Researcher: Which surface of the target does the binder cover?

Modeller: A stretch of strands and loops rich in arginine and histidine, plus one side of a helix, on a bacterial HicA family toxin from a type II toxin-antitoxin system. All structures and binding effects here are computed, not measured.

Researcher: The target sequence is: MTRLPRVTGRELVGALQRAGYRLTHIRGSHHYLRRGEGPGLVVVPVHGNRDLPTGTLRAILRQAGIAPELLLPRMLAWRGASTQRCR

The starting antibody Fv is: VH: QVQLVQSGAEVKKPGASVKVSCKASGYTSTDYMMNWVRQAPRQGLEWMGMITDDPDLTRYAQKFKDRVTMTRDTSTSTVYMELSSLRSEDTAVYYCARKDYYDDDDDGKMYWGQGTLVTVSS VL: DIVMTQTPLSLSVTPGQPASISCRSSESLVDFEGFTLLYWYLHKPGQPPQLLIYLASNRASGVPDRFSGSGSGTDFTLKISRVEAEDVGVYYCMQSLEFPYTFGGGTKVEIK

Modelled complex:
């Protein structure tokens, strides 16, 4: 079992866009992202700097068809030795 | 509550650029989307694009994609919209419109700036 | 882009009489979660636009109950049960189902 990092909704939206998703609209806290022209739609709640609950994060990754192992390296790369995306 | 104050009217020549500011004051959320909407004389409302608070996500209407840039300065709570290569048809009142998105439902609340007249003439 | 078509272009209304404005979208405005992402704005001269109706049928805070929105899918209606002098302006429908957000062409409401 892969331990998921603590990730905010904002960070996940950024990661999904780097993975080829496009933000299509925002309703309330929900950010809607689609990959290509296909039917795949992912909804990410964004609440400031609060981390997503682990179950919510896992459900979103499943909805996106992203294995947690694949996502973790991309997220770690954004937080690793490079400070280009530091906030 | 939240008040949006825009920079003053501008007169520009064709080919120039304009940068309109929108400063938030009062109680503000960190989770917002800032929209820019314009109205040319005798025309309807036209959405130009948006920028979010963090990360700096932007989406622009295709019509403006090559000429508009939206940025923000978090230290001053100010969002900017810059439109380049101005033409006479860009003469319009430009509005910023802020939507906070801190809950799961759309509650209809939106904050509008007072508008900024940009006149493009030779 | 989703095209929003609004009719009529203008209305001239005797005070106290009803008004009805139609808006049609080129695509269904129902999102993945079942919300209908259709909004109505009133734009009065010298003021920023004012939200009247959100999610097709909900009145925004402070909006009088003489305003009502209805419809779903692609066909929407804004009704004003009794037009008052303060209701003069240009009414716009807007969709927020997907970027770019788009407005209808507007309906100018005047008092006879």
């Amino acid at each position: 079992m892969t331990r998921l990092p603590r990730v905010t909704g904002r960070e996940l939206v950024g990661a999904l866009q780097r993975a080829g998703y496009r933000l299509t609209h925002i309703r309330g806290s929900h950010h809607y992202l689609r990959r290509g022209e296909g039917p795949g739609l992912v909804v990410v709640p964004v609440h400031g700097n609060r981390d997503l609950p682990t179950g919510t994060l896992r459900a979103i990754l499943r909805q996106a068809g992203i294995a947690p192992e694949l996502l973790l390296p991309r997220m770690l790369a954004w937080r690793g030795a490079s400070t280009q995306r530091c906030r | 509550q939240v008040q949006l104050v825009q920079s003053g009217a501008e007169v520009k020549k064709p080919g120039a650029s304009v940068k309109v500011s929108c400063k938030a004051s009062g109680y503000t959320s960190t989770d917002y989307m800032m929209n820019w909407v314009r109205q040319a004389p005798r025309q309807g409302l036209e959405w130009m694009g948006m920028i979010t608070d963090d990360p700096d996500l932007t989406r622009y209407a295709q019509k403006f994609k090559d000429r508009v840039t939206m940025t923000r300065d978090t230290s001053t709570s100010t969002v900017y919209m810059e439109l380049s290569s101005l033409r006479s048809e860009d003469t319009a009142v430009y509005y910023c419109a802020r939507k906070d998105y801190y809950d799961d439902d759309d509650d209809g609340k939106m904050y509008w700036g007072q508008g900024t007249l940009v006149t493009v003439s030779s | 882009d989703i095209v929003m078509t609004q009719t009529p272009l203008s209305l001239s209304v005797t005070p106290g009489q009803p008004a009805s404005i139609s808006c049609r979208s080129s695509e269904s405005l129902v999102d993945f979660e079942g919300f209908t992402l259709l909004y109505w704005y009133l734009h009065k001269p010298g003021q920023p636009p004012q939200l009247l109706i959100y999610l097709a049928s909900n009145r925004a805070s402070g909006v009088p109950d003489r305003f009502s929105g209805s419809g779903s899918g692609t066909d929407f209606t804004l009704k004003i049960s009794r037009v008052e002098a303060e209701d003069v302006g240009v009414y716009y429908c807007m969709q927020s189902l997907e970027f770019p957000y788009t407005f209808g062409g507007g309906t100018k409401v005047e008092i006879k």

Modeller: Numbering runs sequentially along each chain. Antibody residues are marked heavy or light; all others are the target's.

Researcher: The first candidate combines heavy D54Y, heavy D104R, light E33Q and light F35V. Heavy D54 rests against R10, and heavy D104 hydrogen-bonds to S29 and H47. Light E33 salt-bridges R27 and hydrogen-bonds to H30 and Y32, while light F35 lies against R27. Does binding improve, suffer or hold?

Modeller: It likely suffers. No reliable pose emerges, but removing three acids and adding an arginine plausibly suits this basic surface poorly.

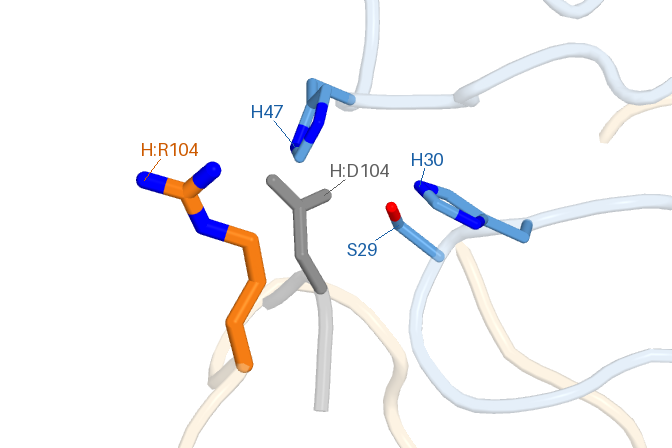
Heavy D104R is overlaid on the earlier pose, with the old side chain gray, the new one orange, and target S29, H30 and H47 blue. Each close-up shows one of several predicted models, with close polar atoms joined by dashes; the text goes by what most predictions agree on, which may be fewer bonds.

Researcher: Heavy T30 hydrogen-bonds through its backbone to R10, and light L37 touches R27. Would heavy T30D with light L37D destabilise the complex?

Modeller: No, it is likely stabilised, and this becomes the working design. Heavy D30 has no stable contact, and light D37 only grazes H25 and R27. Charge complementarity may help, though neither change can be credited alone.

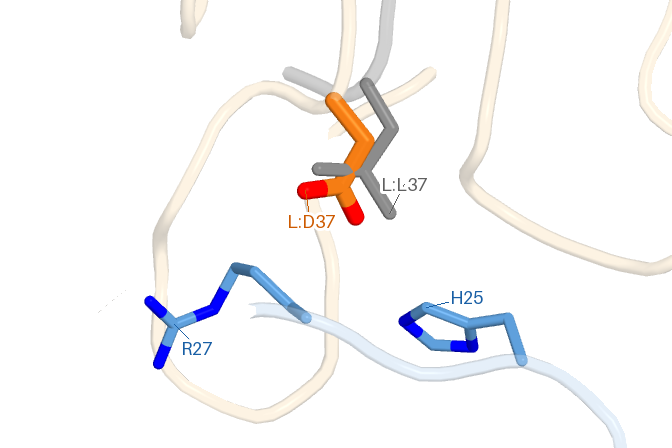
Light L37D is shown with target H25 and R27.

Researcher: Heavy R59 hydrogen-bonds to Q17 and the L23 backbone, and touches L23 and the similarly charged R22. Is heavy R59I expected to increase affinity?

Modeller: No, a decrease is expected. Isoleucine keeps only packing against L23, which heavy L57 stops touching. The hydrogen bonds apparently outweigh any repulsion.

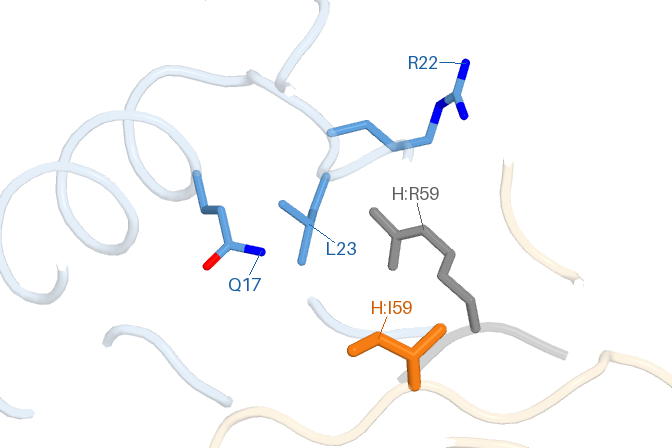
Heavy R59I is shown with target Q17, R22 and L23.

Researcher: The heavy Y102 backbone hydrogen-bonds to H47. If heavy Y102S were the only difference, would binding remain the same?

Modeller: Yes, it is predicted to stay about the same, so the change is not kept. Serine just brushes H47, suggesting the ring contributes little.

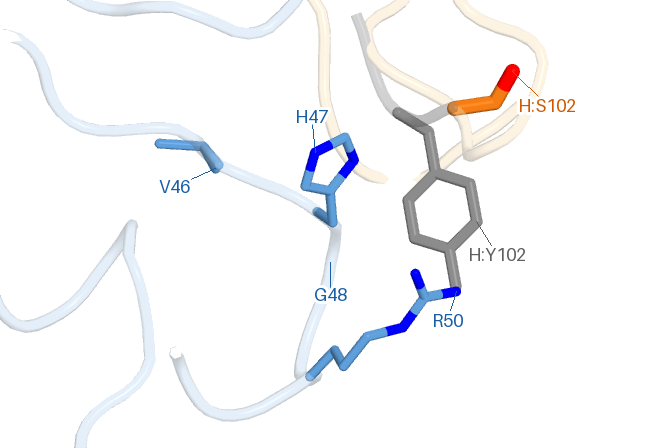
Heavy Y102S is shown with target V46, H47, G48 and R50.

Researcher: Heavy L57 leans on L23. Can heavy L57T be regarded as beneficial?

Modeller: Yes, a benefit is predicted, and it is kept. Threonine still touches L23 and adds a hydrogen bond to Q17, so it seems to suit both the hydrophobic neighbour and the polar one.

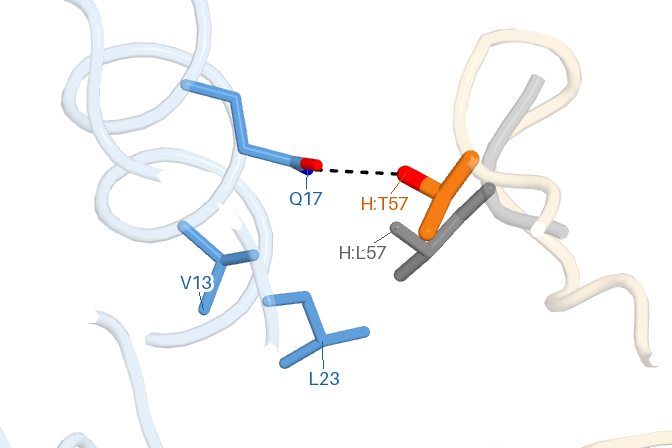
Heavy L57T is shown with target V13, Q17 and L23.

Researcher: Heavy D31 salt-bridges R10 and hydrogen-bonds to the G48 backbone. Light F99 covers L23, T24 and H25, pairing backbones with T24. Do heavy D31S and light F99L favour complex formation?

Modeller: It is strongly disfavoured in the prediction. Serine merely skims G48, while leucine retains T24 and H25 but loses L23. The missing salt bridge, the reduced packing or both could be responsible.

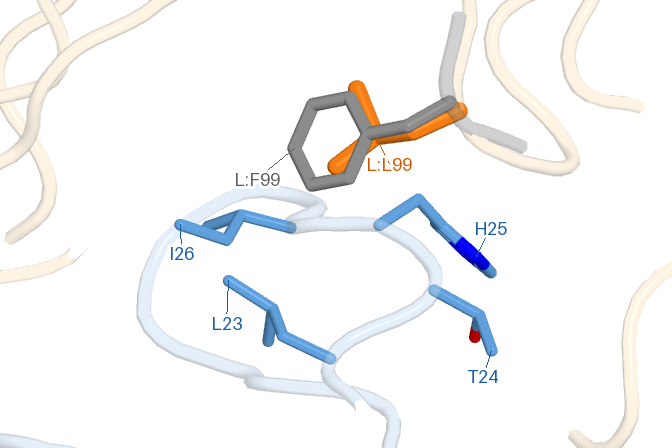
Light F99L is shown with target L23, T24, H25 and I26.

Researcher: Light E33 engages R27, H30 and Y32. Light Y101 rests on H25 and hydrogen-bonds to the I26 backbone. What is your estimate for light E33M with light Y101V?

Modeller: They likely impair binding severely, and no pose is dependable. Neither new side chain can form the old polar bonds, which may explain it.

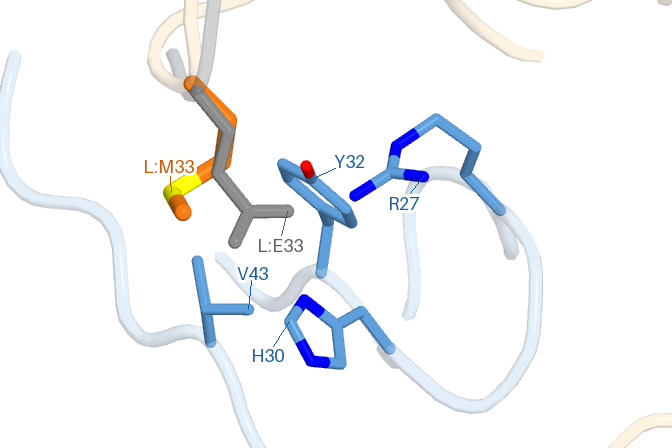
Light E33M is overlaid on the earlier pose beside target R27, H30, Y32 and V43.

Researcher: Light D31 salt-bridges R27 and touches Y32, while light F99 spans L23 to H25. Would light D31E with light F99Y destabilise the complex?

Modeller: Yes, likely by a lot. The pose is uncertain, so new contacts are unknown. Both changes preserve the general chemistry but add size, suggesting at least one site fits tightly.

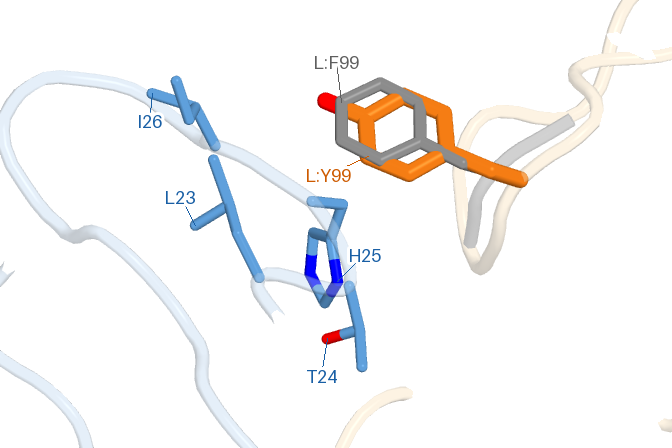
Light F99Y is shown with target L23, T24, H25 and I26.

Researcher: In the working design, heavy Y102 now only grazes H47. Is heavy Y102S expected to increase affinity here?

Modeller: Yes, an increase is expected, and it is carried forward. Serine lightly contacts G28, S29 and H47, and heavy Y101 gains a hydrogen bond to H31. A smaller residue may let the loop settle, though the contacts don't explain why it helps only with heavy T57 present.

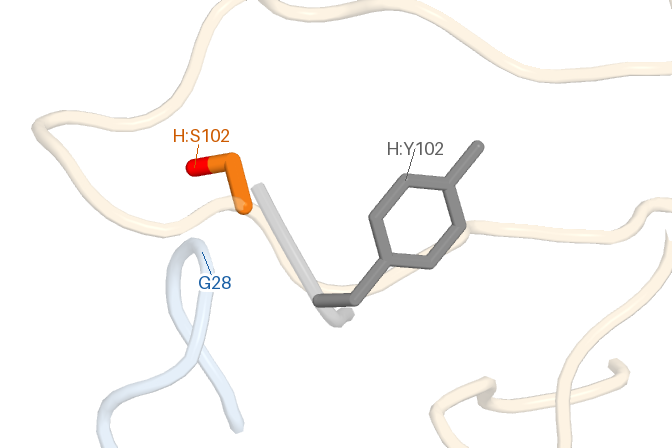
Heavy Y102S is shown with target G28.

Researcher: Consider heavy D31G, heavy K109S, heavy M110E and light F35Y. Heavy D31 bonds to R10 and G48, light F35 touches R27, and the other two lack stable contacts. Would binding remain the same?

Modeller: No, it is predicted to increase, and all four are kept. Glycine gives up the R10 salt bridge, but heavy D30 now nestles against H47 and G48, pairing backbones with G48. Tyrosine still touches R27, while heavy S109 and heavy E110 make no lasting contact. Loop flexibility or added negative charge could contribute; their effects aren't separable.

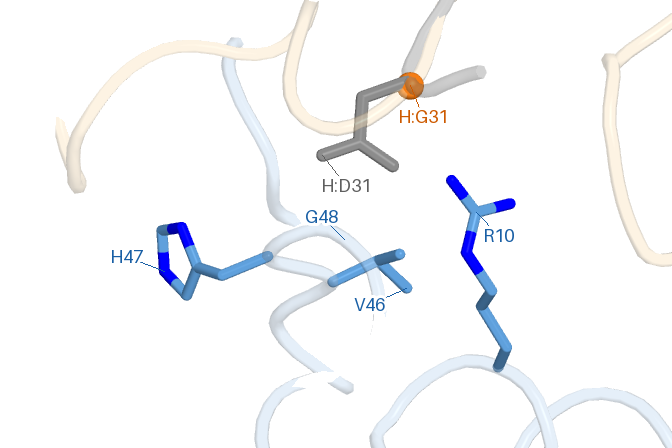
Heavy D31G is shown with target R10, V46, H47 and G48.

Researcher: Heavy M34 has no stable contact, and heavy P55 sits against R10 and V13. Is heavy M34I with heavy P55L beneficial?

Modeller: No, the pair is predicted to be inconsequential and is dropped. Isoleucine stays off the target, and leucine keeps proline's partners. Heavy D53 and heavy D54 lose bonds to R10, and heavy D30 leaves H47, so the contacts don't explain the unchanged result.

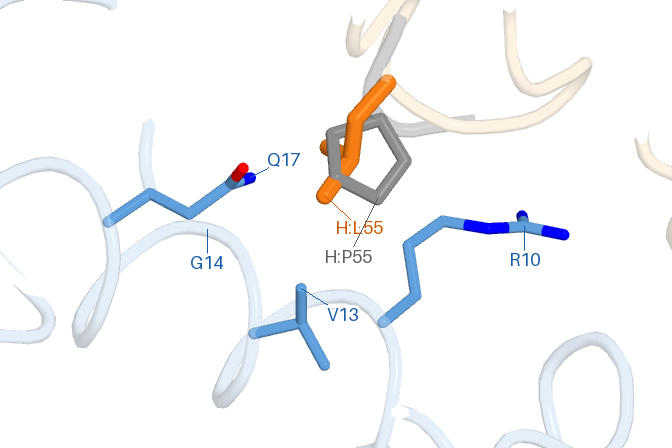
Heavy P55L is shown with target R10, V13, G14 and Q17.

Researcher: Is complex formation favoured or disfavoured by heavy P55L alone, replacing that proline against R10 and V13?

Modeller: Neither, by prediction, so proline stays. Leucine touches V13, and heavy D54 loses its backbone bond to R10. This spot seems tolerant.

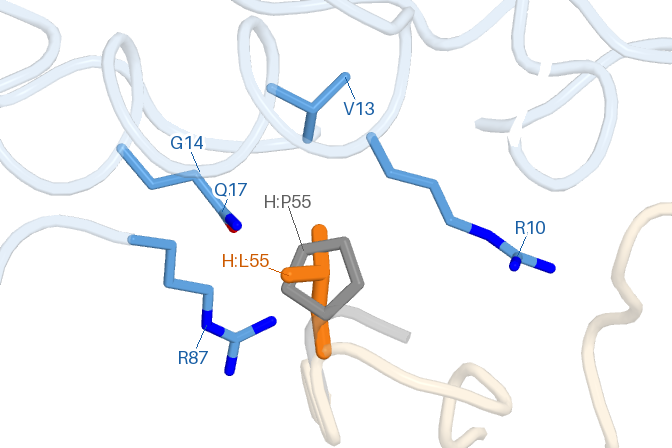
Heavy P55L is shown with target R10, V13, G14, Q17 and R87.

Researcher: Light E98 hardly reaches T24 and H25. Does light E98Y improve, impair or maintain binding?

Modeller: It likely maintains it and is not adopted. Tyrosine settles against T24, perhaps gaining too little to matter.

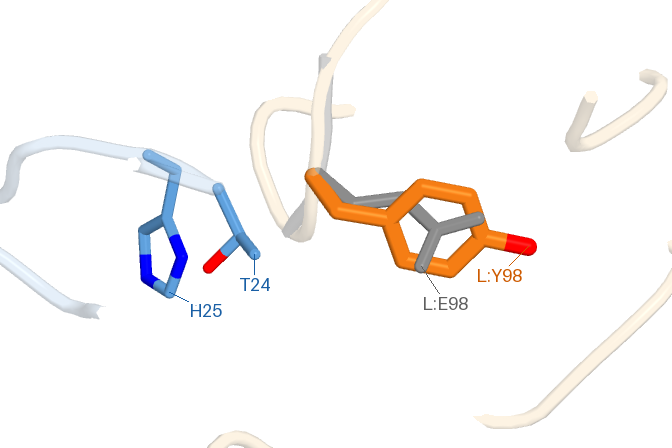
Light E98Y is shown with target T24 and H25.

Researcher: Light E33 still salt-bridges R27 and hydrogen-bonds to H30 and Y32. Would light E33Y destabilise the complex?

Modeller: Yes, it is likely greatly destabilised. The ring lies against Y32 and V43 without those bonds. Light D31 also loses Y32, and heavy T57 loses L23. Heavy D105 gains contacts with R27, G28 and H30, but these apparently cannot replace the glutamate's network.

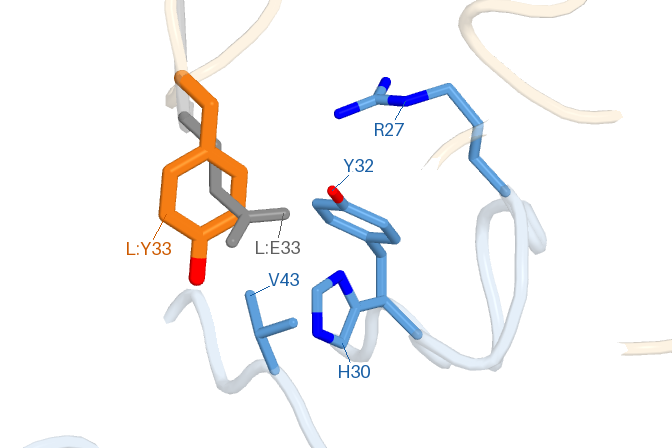
Light E33Y is shown with target R27, H30, Y32 and V43.

Researcher: Heavy M33 rests on I26. Should heavy M33Q increase affinity?

Modeller: No, a decrease is expected, although glutamine keeps that contact and hydrogen-bonds to the I26 backbone. Stripping water from an amide beside a hydrophobic residue may cost more than the bond returns.

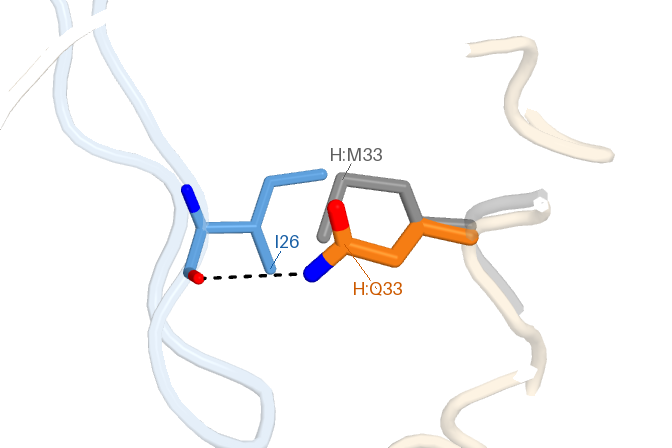
Heavy M33Q is shown with target I26.

Researcher: Take heavy P55L, heavy T57L, light Y35F and light D37L. The proline touches R10 and V13, the threonine Q17 and L23, and the tyrosine R27; the aspartate grazes H25 and R27. Would binding remain the same?

Modeller: No, it is predicted to fall sharply. Heavy L55 only skims R10 and G14, and heavy L57 keeps L23 but loses the Q17 bond. Light F35 touches R27, as does light L37, which also meets H25. Since heavy P55L alone is neutral, the three reversions probably matter, removing polar groups and a negative charge.

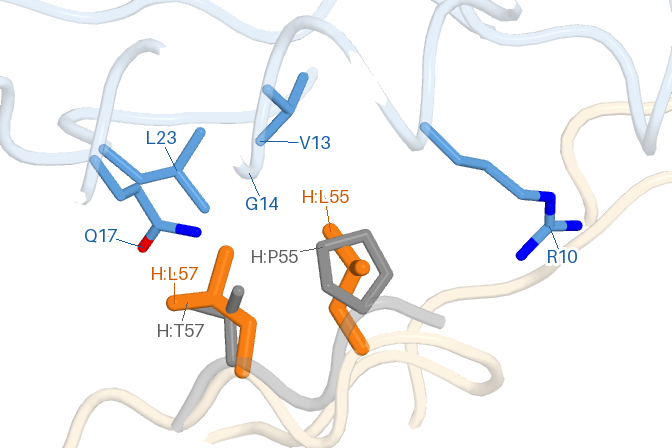
Heavy P55L and heavy T57L are shown with target R10, V13, G14, Q17 and L23.

Researcher: Which candidate is best overall?

Modeller: The one carrying heavy T30D, D31G, L57T, Y102S, K109S and M110E, with light F35Y and L37D. Its predicted binding is far better than the start's, with moderate confidence in the interface. Its sequence is: VH: QVQLVQSGAEVKKPGASVKVSCKASGYTSDGYMMNWVRQAPRQGLEWMGMITDDPDTTRYAQKFKDRVTMTRDTSTSTVYMELSSLRSEDTAVYYCARKDYSDDDDDGSEYWGQGTLVTVSS VL: DIVMTQTPLSLSVTPGQPASISCRSSESLVDFEGYTDLYWYLHKPGQPPQLLIYLASNRASGVPDRFSGSGSGTDFTLKISRVEAEDVGVYYCMQSLEFPYTFGGGTKVEIK

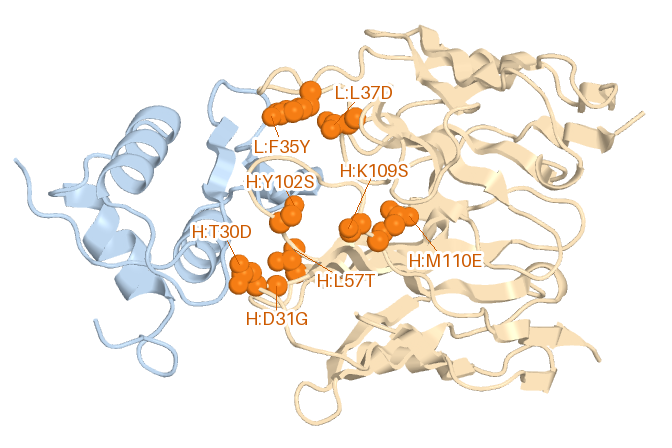
The final complex shows the target in pale blue, the binder in pale orange, and side chains differing from the start as orange spheres.

Researcher: What does this target want from a binder?

Modeller: The predictions favour acids facing its arginines: light D31 and especially light E33 at R27, heavy D53 at R10, and heavy D30 at R50. Along L23 to I26, they favour aromatic packing from light F99, light Y101 and heavy Y101, hydrophobic heavy M33, and hydrogen bonds from heavy R59 to the L23 backbone and heavy T57 to nearby Q17. Small residues at heavy 31 and heavy 102 can suit the target's loops, depending on context. They argue against making the binder more positive, putting glutamine at heavy 33, or trading hydrogen-bonding side chains for hydrophobic bulk. Even conservative changes at light 31 and light 99 look risky, though those appear only in combinations.